Designing a nanobody against an Hpt domain-containing protein

The target is an Hpt domain-containing protein from Paracoccaceae.

Target sequence: MTVDVLRLDAREESLLDGDMIRVLRATLGHDMSQELMEDASFQLAERLSRLEQLVADHDLPGLHRLAHGLTGLAGQVGLMQLSSVSRALADCARRGDHVAVPAVAARLVRLGEESLFSLAGFID

Starting nanobody, numbered sequentially along the chain: DVQLQESGGGLVQAGGSLRLSCAASGSISDLNMMGWWRQAPGKEREFVARIRRSGGTDLADSVKGRFTISIDSAENTLALQMNRLKPEDTAVYYCFAIGKRYYWGQGTQVTVSS

A model of the two together, with the target as the first chain:
């Protein structure tokens, strides 16, 4: 099975706990799931660290690019709520929705940091 | 919390070498990975190199064969050995660490003159 086949249907926030790990390990095996989570954590953390500045700079093209990338990255490791909120940010940045962008970005940062915290508990 | 302190940056001629260091202190047992990112003026920050707790490493394609990342676990010091430096390697280099949270150093300037 491939990572694309592993992409989980949207679930409640409870999927930020052990269920994602169990699915990935069952499908990819321990070593590959570890590498995937390590890569995703490293990339996710860097992107989250840029969000506050991009919002402050009103850099909508930058926000769109970053959020679009996060949608895919989160989806690869089964973080479906994070992926969905990332898509929402990309959409509102594309539309130029200056009211929604700061609110959605703040939600994305909080959810992203919660996701990183959870992922860290499952990386050996 | 984790504190990261970079050192070793400076001015070097093209073709030369530099070794960057990043001393980590605080609650470092929580860290899973450490690495380096760099940012040149007017460009987006880009990945350079990463090392995992397991010892595995990844390097960006632009630096493979020229840069080496290592960690001295006894000293909790991350190192980036940079050989055959090019003017396009000129950037601020940032130490980066991640565990349950993520942490950045202040950055150290590397300037490669032609």
């Amino acid at each position: 099975m491939t990572v694309d086949v592993l992409r989980l249907d949207a679930r409640e926030e409870s999927l930020l706990d052990g269920d994602m790990i169990r699915v990935l390990r069952a499908t990819l095996g321990h070593d590959m799931s570890q590498e995937l989570m390590e890569d995703a954590s490293f990339q996710l953390a860097e992107r989250l660290s840029r969000l506050e500045q991009l919002v402050a700079d009103h850099d909508l093209p930058g926000l769109h690019r970053l959020a679009h990338g996060l949608t895919g990255l989160a989806g690869q490791v089964g973080l479906m709520q994070l992926s969905s909120v990332s898509r929402a940010l990309a959409d509102c940045a594309r539309r130029g929705d200056h009211v929604a962008v700061p609110a959605v970005a703040a939600r994305l940062v909080r959810l992203g940091e919660e996701s990183l915290f959870s992922l860290a508990g499952f990386i050996d | 919390d984790v504190q990261l302190q970079e050192s070793g940056g400076g001015l070097v001629q093209a073709g030369g070498s530099l070794r960057l260091s990043c001393a980590a202190s605080g609650s470092i047992s929580d860290l899973n990975m450490m690495g380096w990112w760099r940012q040149a003026p007017g460009k987006e920050r880009e990945f350079v190199a990463r090392i995992r707790r397991s010892g595995g490493t990844d390097l960006a394609d632009s630096v493979k064969g020229r840069f080496t990342i290592s960690i001295d676990s006894a000293e909790n010091t991350l190192a980036l050995q940079m050989n055959r430096l090019k003017p396009e390697d000129t950037a601020v280099y940032y130490c980066f660490a991640i565990g349950k949270r993520y942490y950045w150093g202040q950055g150290t300037q590397v300037t490669v003159s032609s």

All structures and binding changes here are computed predictions, not laboratory measurements.

1. What does K100M do to binding? It greatly weakens predicted binding. The binder's K100, in CDR3, rests against target F117 and A120, but with methionine there the nanobody has no reliable placement. Those nonpolar contacts do not explain the loss, so the missing positive charge may matter.

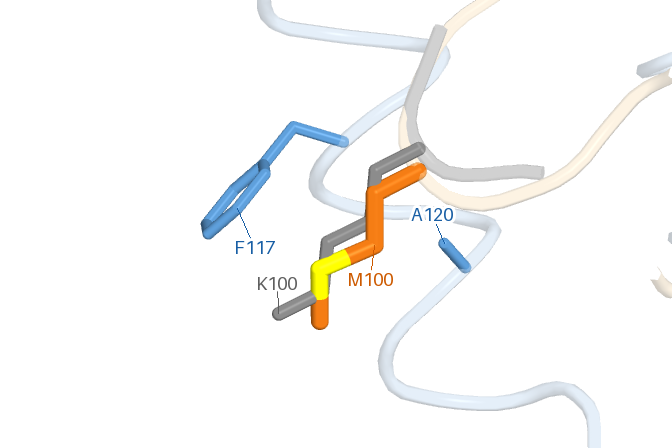
K100M beside target F117 and A120, with the old side chain in gray, the new one in orange and target residues in blue. Here and below, any dashes link polar atoms that lie close in one sampled model; a bond that most other predictions lack is treated as absent in the text.

2. What does D58G+K100R do to affinity for the target? It raises predicted affinity. Binder position 58, in CDR2, has no steady contact before or after, and R100 gives up the lysine's hold on target F117 and A120. Elsewhere, binder W37 and R50 gain contact with target Q43 and E38, while binder N32 and Y102 lose target I123 and L116. These shifts do not clearly explain the gain, and neither replacement can be credited alone. The variant becomes the current lead.

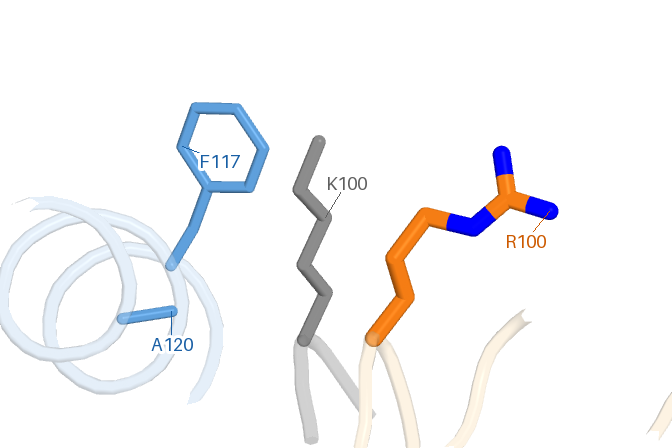
K100R with target F117 and A120.

3. How is binding affected by G35L? Very negatively, in the prediction. The binder's G35, in CDR1, only grazes target F42, and the leucine variant finds no convincing fit. Glycine has no side chain, so it may leave room that the target's ring needs.

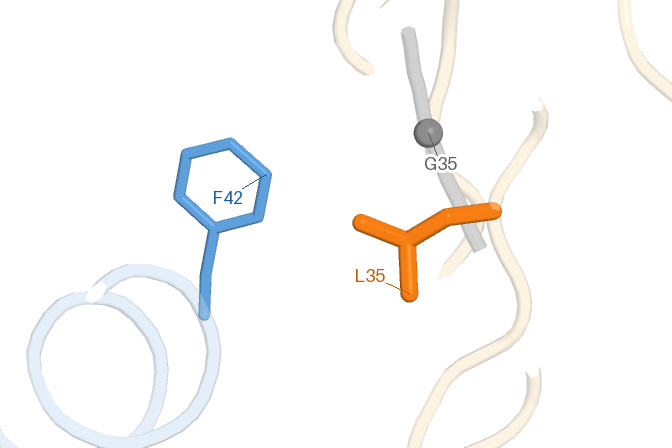
G35L with target F42.

4. Is R50H+Y102G an improvement over the current lead? No, it is predicted to be a large step backward, with no dependable binding arrangement. The binder's R50, in CDR2, lies against target E38, D39 and F42 and forms a salt bridge with D39. Its Y102, in CDR3, covers target A45, L48 and S49. Losing either the charge pair or the ring's coverage could be responsible.

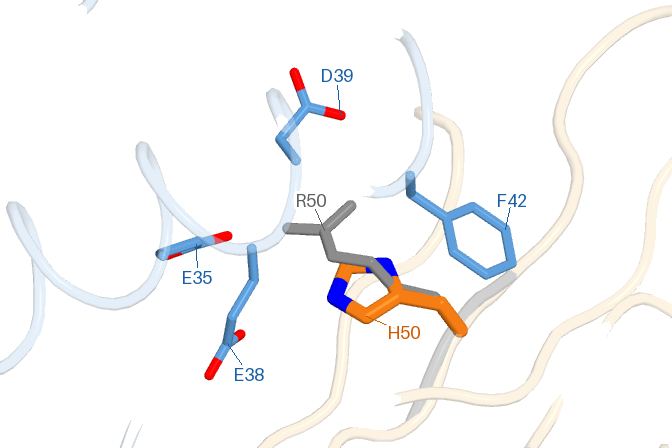
R50H laid onto the earlier design's pose, with target E35, E38, D39 and F42.

5. What does G35D+R52S do to binding? It sharply weakens modelled binding and leaves the nanobody's position uncertain. The binder's R52, in CDR2, forms a salt bridge with target E38, touches I123 and hydrogen-bonds to the backbone of D124. Serine lacks that reach and charge, while aspartate at binder position 35 would put an acid beside target F42. Either could be costly.

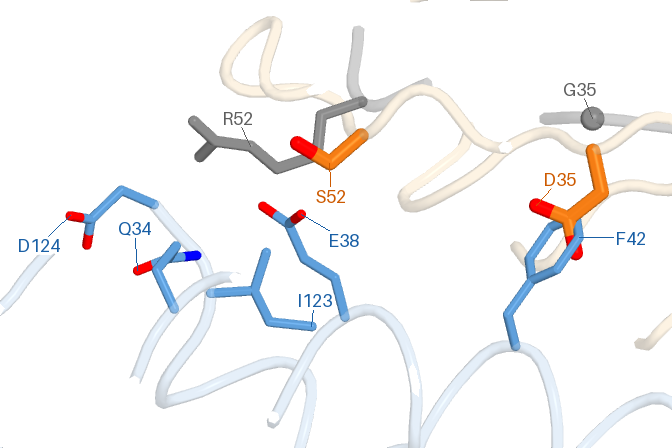
G35D+R52S laid onto the earlier design's pose, with target E38, F42, I123 and D124.

6. What happens to affinity with M33N+Y102Q? Predicted affinity falls steeply, and no trustworthy complex emerges. The binder's M33, in CDR1, sits against target E38 and F42, and its Y102 against target A45, L48 and S49. Smaller, polar amides may cover these surfaces poorly, though the round does not separate their effects.

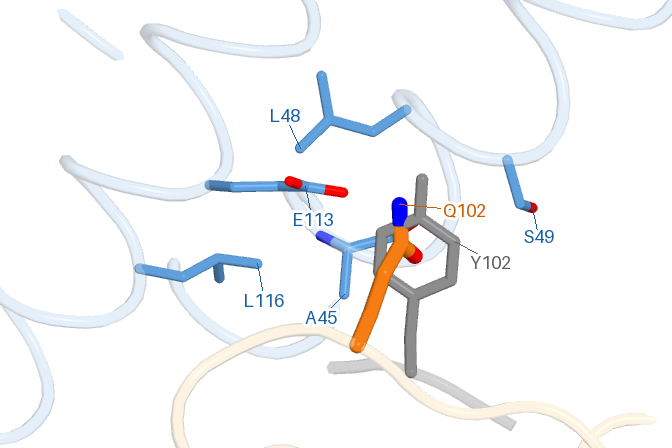
Y102Q with target A45, L48, S49, E113 and L116.

7. How is binding affected by I98S+Y102W? It is predicted to suffer badly, with no clear placement on the target. The binder's I98, in CDR3, fits against target S41, F42 and A45. Serine would remove much of that nonpolar contact, while tryptophan at binder position 102 may be too bulky for the tyrosine's place.

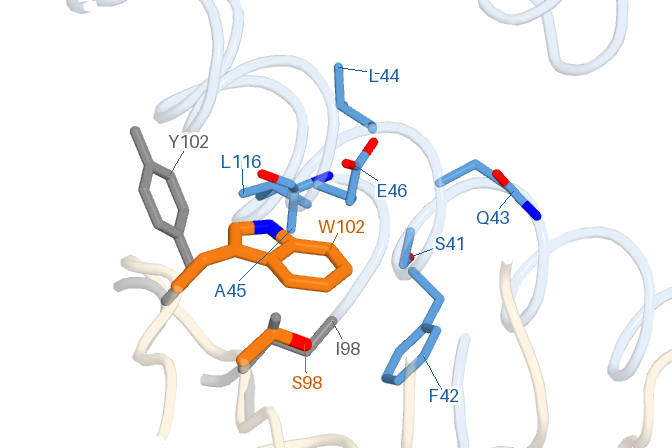
I98S+Y102W laid onto the earlier design's pose, with target S41, F42, A45 and L116.

8. Does I98Y improve on the current lead? No, its computed binding is far worse. The tyrosine keeps target S41 and reaches L116, but loses the isoleucine's contacts with F42 and A45. Binder W104 also loses target S49. The space appears to suit a compact, branched side chain better than a long aromatic one.

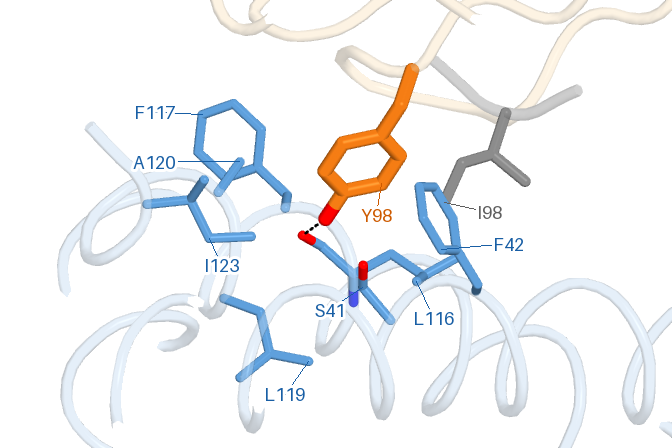
I98Y with target S41, F42, L116 and nearby residues.

9. What does F96E+Y102E do to binding? It severely weakens predicted binding, and the nanobody cannot be placed with confidence. The binder's F96, in CDR3, lies on target F42, A45 and E46, and its Y102 covers the next stretch of that helix. Glutamates remove the rings and bring negative charge toward an already acidic surface, which probably repels them.

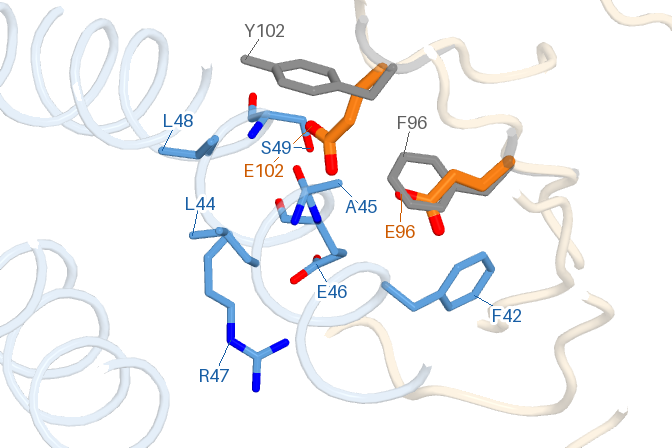
F96E+Y102E laid onto the earlier design's pose, with target F42, A45, E46, L48 and S49.

10. What does N32L+R52S do to affinity? It greatly reduces expected affinity, leaving no reliable fit. The binder's N32, in CDR1, only brushes target A120, whereas its R52 engages target E38, I123 and D124. As in round 5, losing the arginine is a plausible cause, but neither round tests R52S alone.

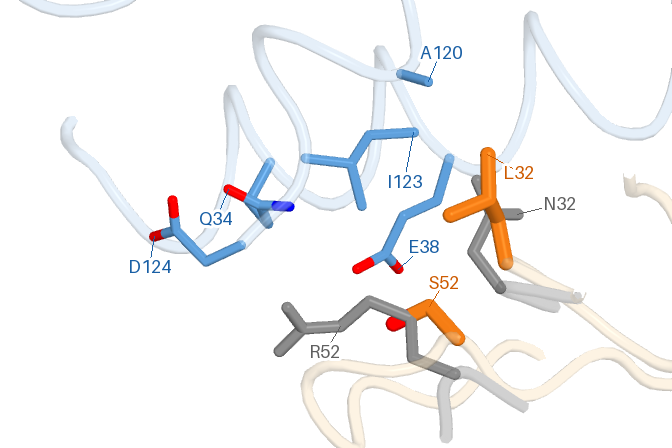
N32L+R52S laid onto the earlier design's pose, with target E38, A120, I123 and D124.

11. How does binding respond to Y102H? Very poorly in the prediction, which yields no convincing complex. This round isolates binder position 102 and shows that it matters. Histidine is smaller than tyrosine and mostly uncharged, so it may give up coverage of target A45, L48 and S49 without adding a strong attraction in return.

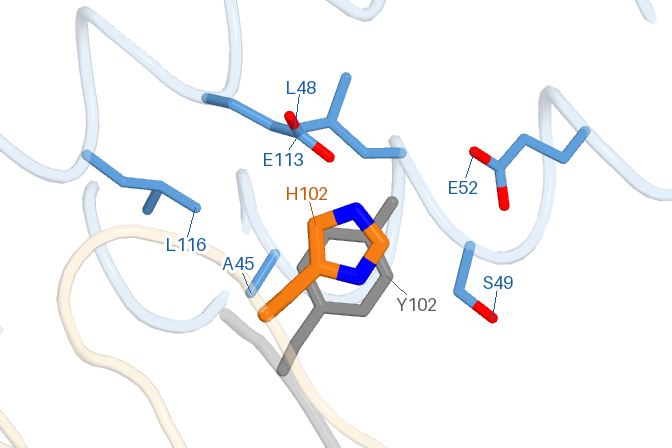
Y102H with target A45, L48, S49, E52 and E113.

12. Is R52Y an improvement over the current lead? No, it is a step backward for modelled binding. The nanobody sits differently: where the arginine meets target E38, I123 and D124, the tyrosine touches target L48, S49 and E52 and hydrogen-bonds to E113. This suggests that the salt bridge to E38 helps set the binder's orientation.

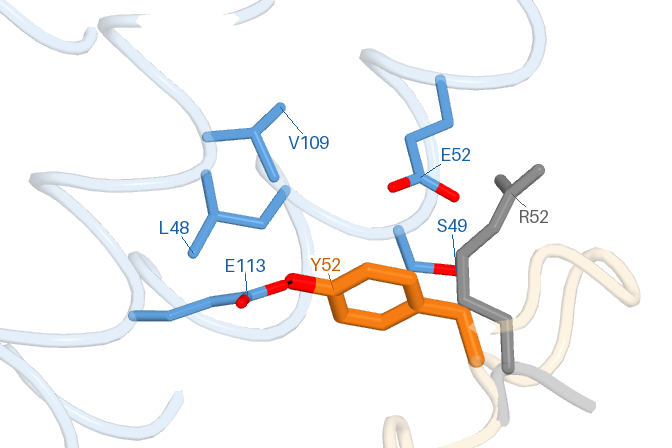
R52Y with the old binder laid onto the new pose, beside target L48, S49, E52 and E113.

13. What does R50I+S54A do to binding? It makes predicted binding much weaker, with no well-defined arrangement. Isoleucine cannot reproduce the salt bridge from binder R50 to target D39. The binder's S54, in CDR2, hardly reaches target D124, so the lost arginine is the likelier cause, though it is not isolated here.

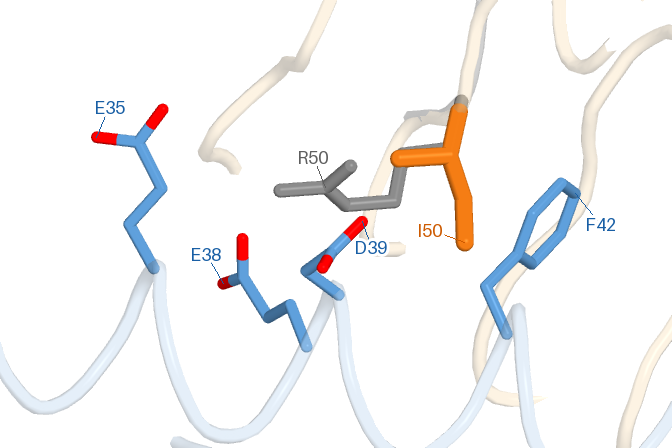
R50I laid onto the earlier design's pose, with target E35, E38, D39 and F42.

14. What becomes of affinity with R50K+R52Y? Computed affinity drops sharply, and the placement is unreliable. Lysine keeps the charge that binder R50 offers target D39, but lacks arginine's broad hydrogen-bonding tip. Tyrosine removes the charge facing target E38. The pair fares worse than R52Y alone, suggesting that lysine is an imperfect substitute, at least in this combination.

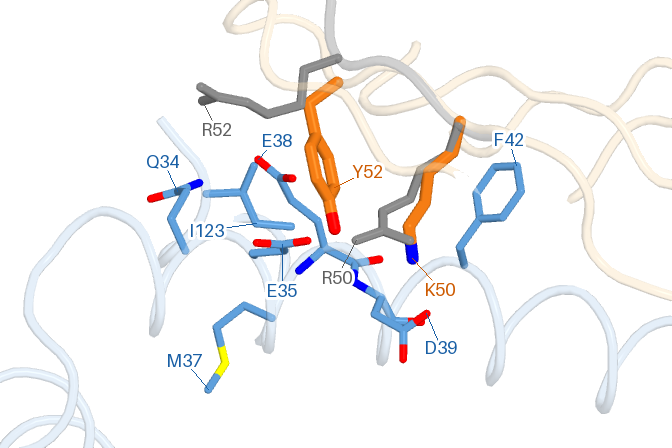
R50K+R52Y laid onto the earlier design's pose, with target E38, D39, F42 and I123.

15. How is binding affected by G56R? Positively, according to the prediction. The binder's G56, in CDR2, has no lasting contact, but arginine reaches target E38 to form a salt bridge and hydrogen-bonds to the backbone of target D31. Binder R52 also gains contact with target D124. Another long, positive side chain seems to suit this acidic patch, and G56R joins the current lead.

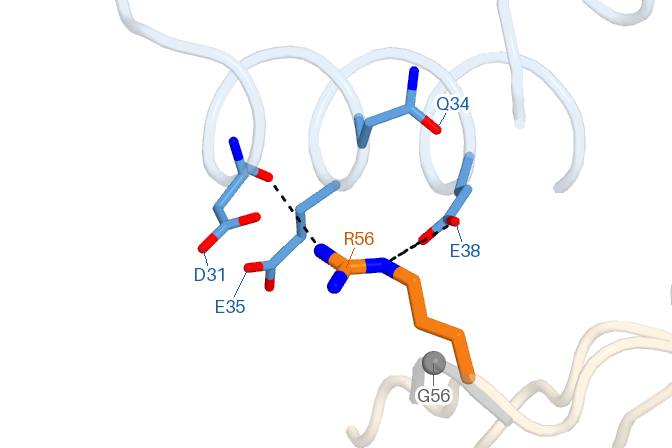
G56R with target D31, Q34, E35 and E38.

16. Is M33Q+Y102R an improvement over the current lead? Yes, predicted binding improves. Binder Q33 keeps methionine's contacts with target E38 and F42 and adds hydrogen bonds to S41 and the E38 backbone. Binder R102 still covers target A45 and L48, hydrogen-bonds to S49, and trades the tyrosine's hydrogen bond to E52 for salt bridges with E52 and E113. Elsewhere, binder E44 pairs with target R65, while some contacts lapse, including that of binder W37 with target Q43. Both replacements seem to add polar bonds while preserving coverage, but their contributions are not separated. Both are carried forward.

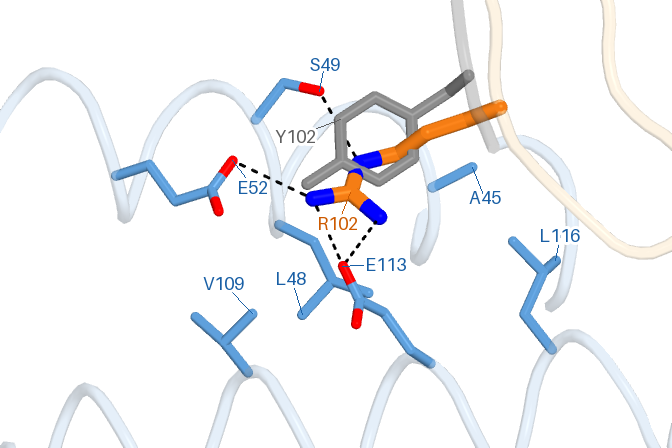
Y102R with target A45, L48, S49, E52 and E113.

17. What does R50L+R52K do to binding? It drastically weakens modelled binding, and no credible fit remains. In the current lead, binder R50 forms a salt bridge with target D39 and hydrogen-bonds to the E38 backbone, while binder R52 pairs with both acids. Leucine removes a charge and lysine alters the reach and shape of the other, probably disrupting this network.

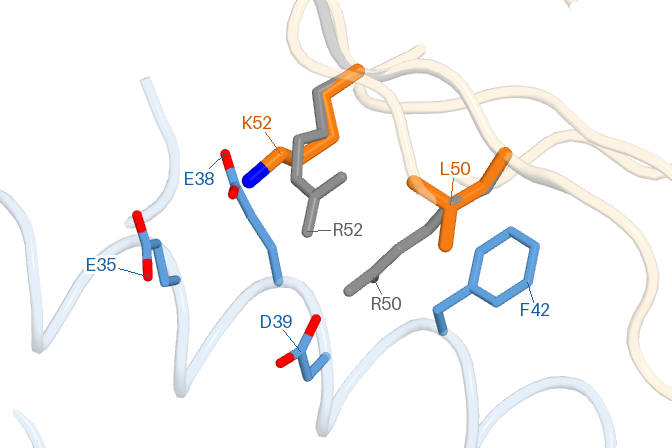
R50L+R52K laid onto the earlier design's pose, with target E35, E38, D39 and F42.

18. What does R102H do to affinity for the target? It reduces predicted affinity, so the arginine stays. Histidine touches target A45, S49 and L116 and hydrogen-bonds to E113, but loses L48 and the salt bridges with E52 and E113. Binder W104 also loses its hydrogen bond to target S49. Arginine's length and charge appear to serve this site better.

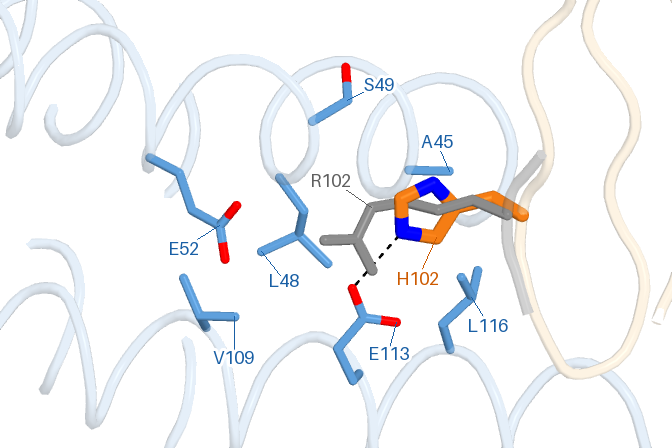
R102H with target A45, L48, S49, E52, E113 and L116.

The best design overall comes from round 16 and carries M33Q+G56R+D58G+K100R+Y102R. Its interface is confidently modelled, and its predicted binding is far better than that of the starting nanobody.

Final sequence: DVQLQESGGGLVQAGGSLRLSCAASGSISDLNQMGWWRQAPGKEREFVARIRRSGRTGLADSVKGRFTISIDSAENTLALQMNRLKPEDTAVYYCFAIGRRRYWGQGTQVTVSS

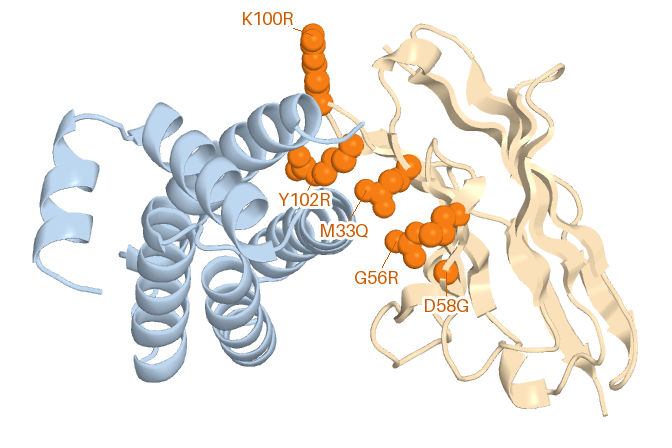
The whole final complex, with the target in pale blue, the binder in pale orange and the side chains that differ from the start as orange spheres.

Against this target, the predictions favor a nonpolar center flanked by positive charge. At the center, binder W37, F47, F96 and I98 gather around target F42, with binder W104 against target E46 and S49. The favored design keeps those aromatics, a compact hydrophobic residue at 98 and glycine at 35. Its Q33 both touches target F42 and makes hydrogen bonds nearby.

Around that center, the predictions favor arginine. In the final complex, binder R50 and R52 engage the target's E38 and D39, binder R56 now pairs with target E35, and binder R102 reaches target E52 and E113. The framework's R45, never varied, pairs with target E46. Binder R100 ends up against target F117 and A120, and a positive residue seems preferable to methionine there.

The predictions disfavor larger residues at binder position 35, tyrosine at 52 or 98, and histidine at 102. They also go against every variant that gives up binder R50 or R52, and against glutamates placed together at 96 and 102. Many of these losses come from paired replacements, so they say more about the combinations than about either member.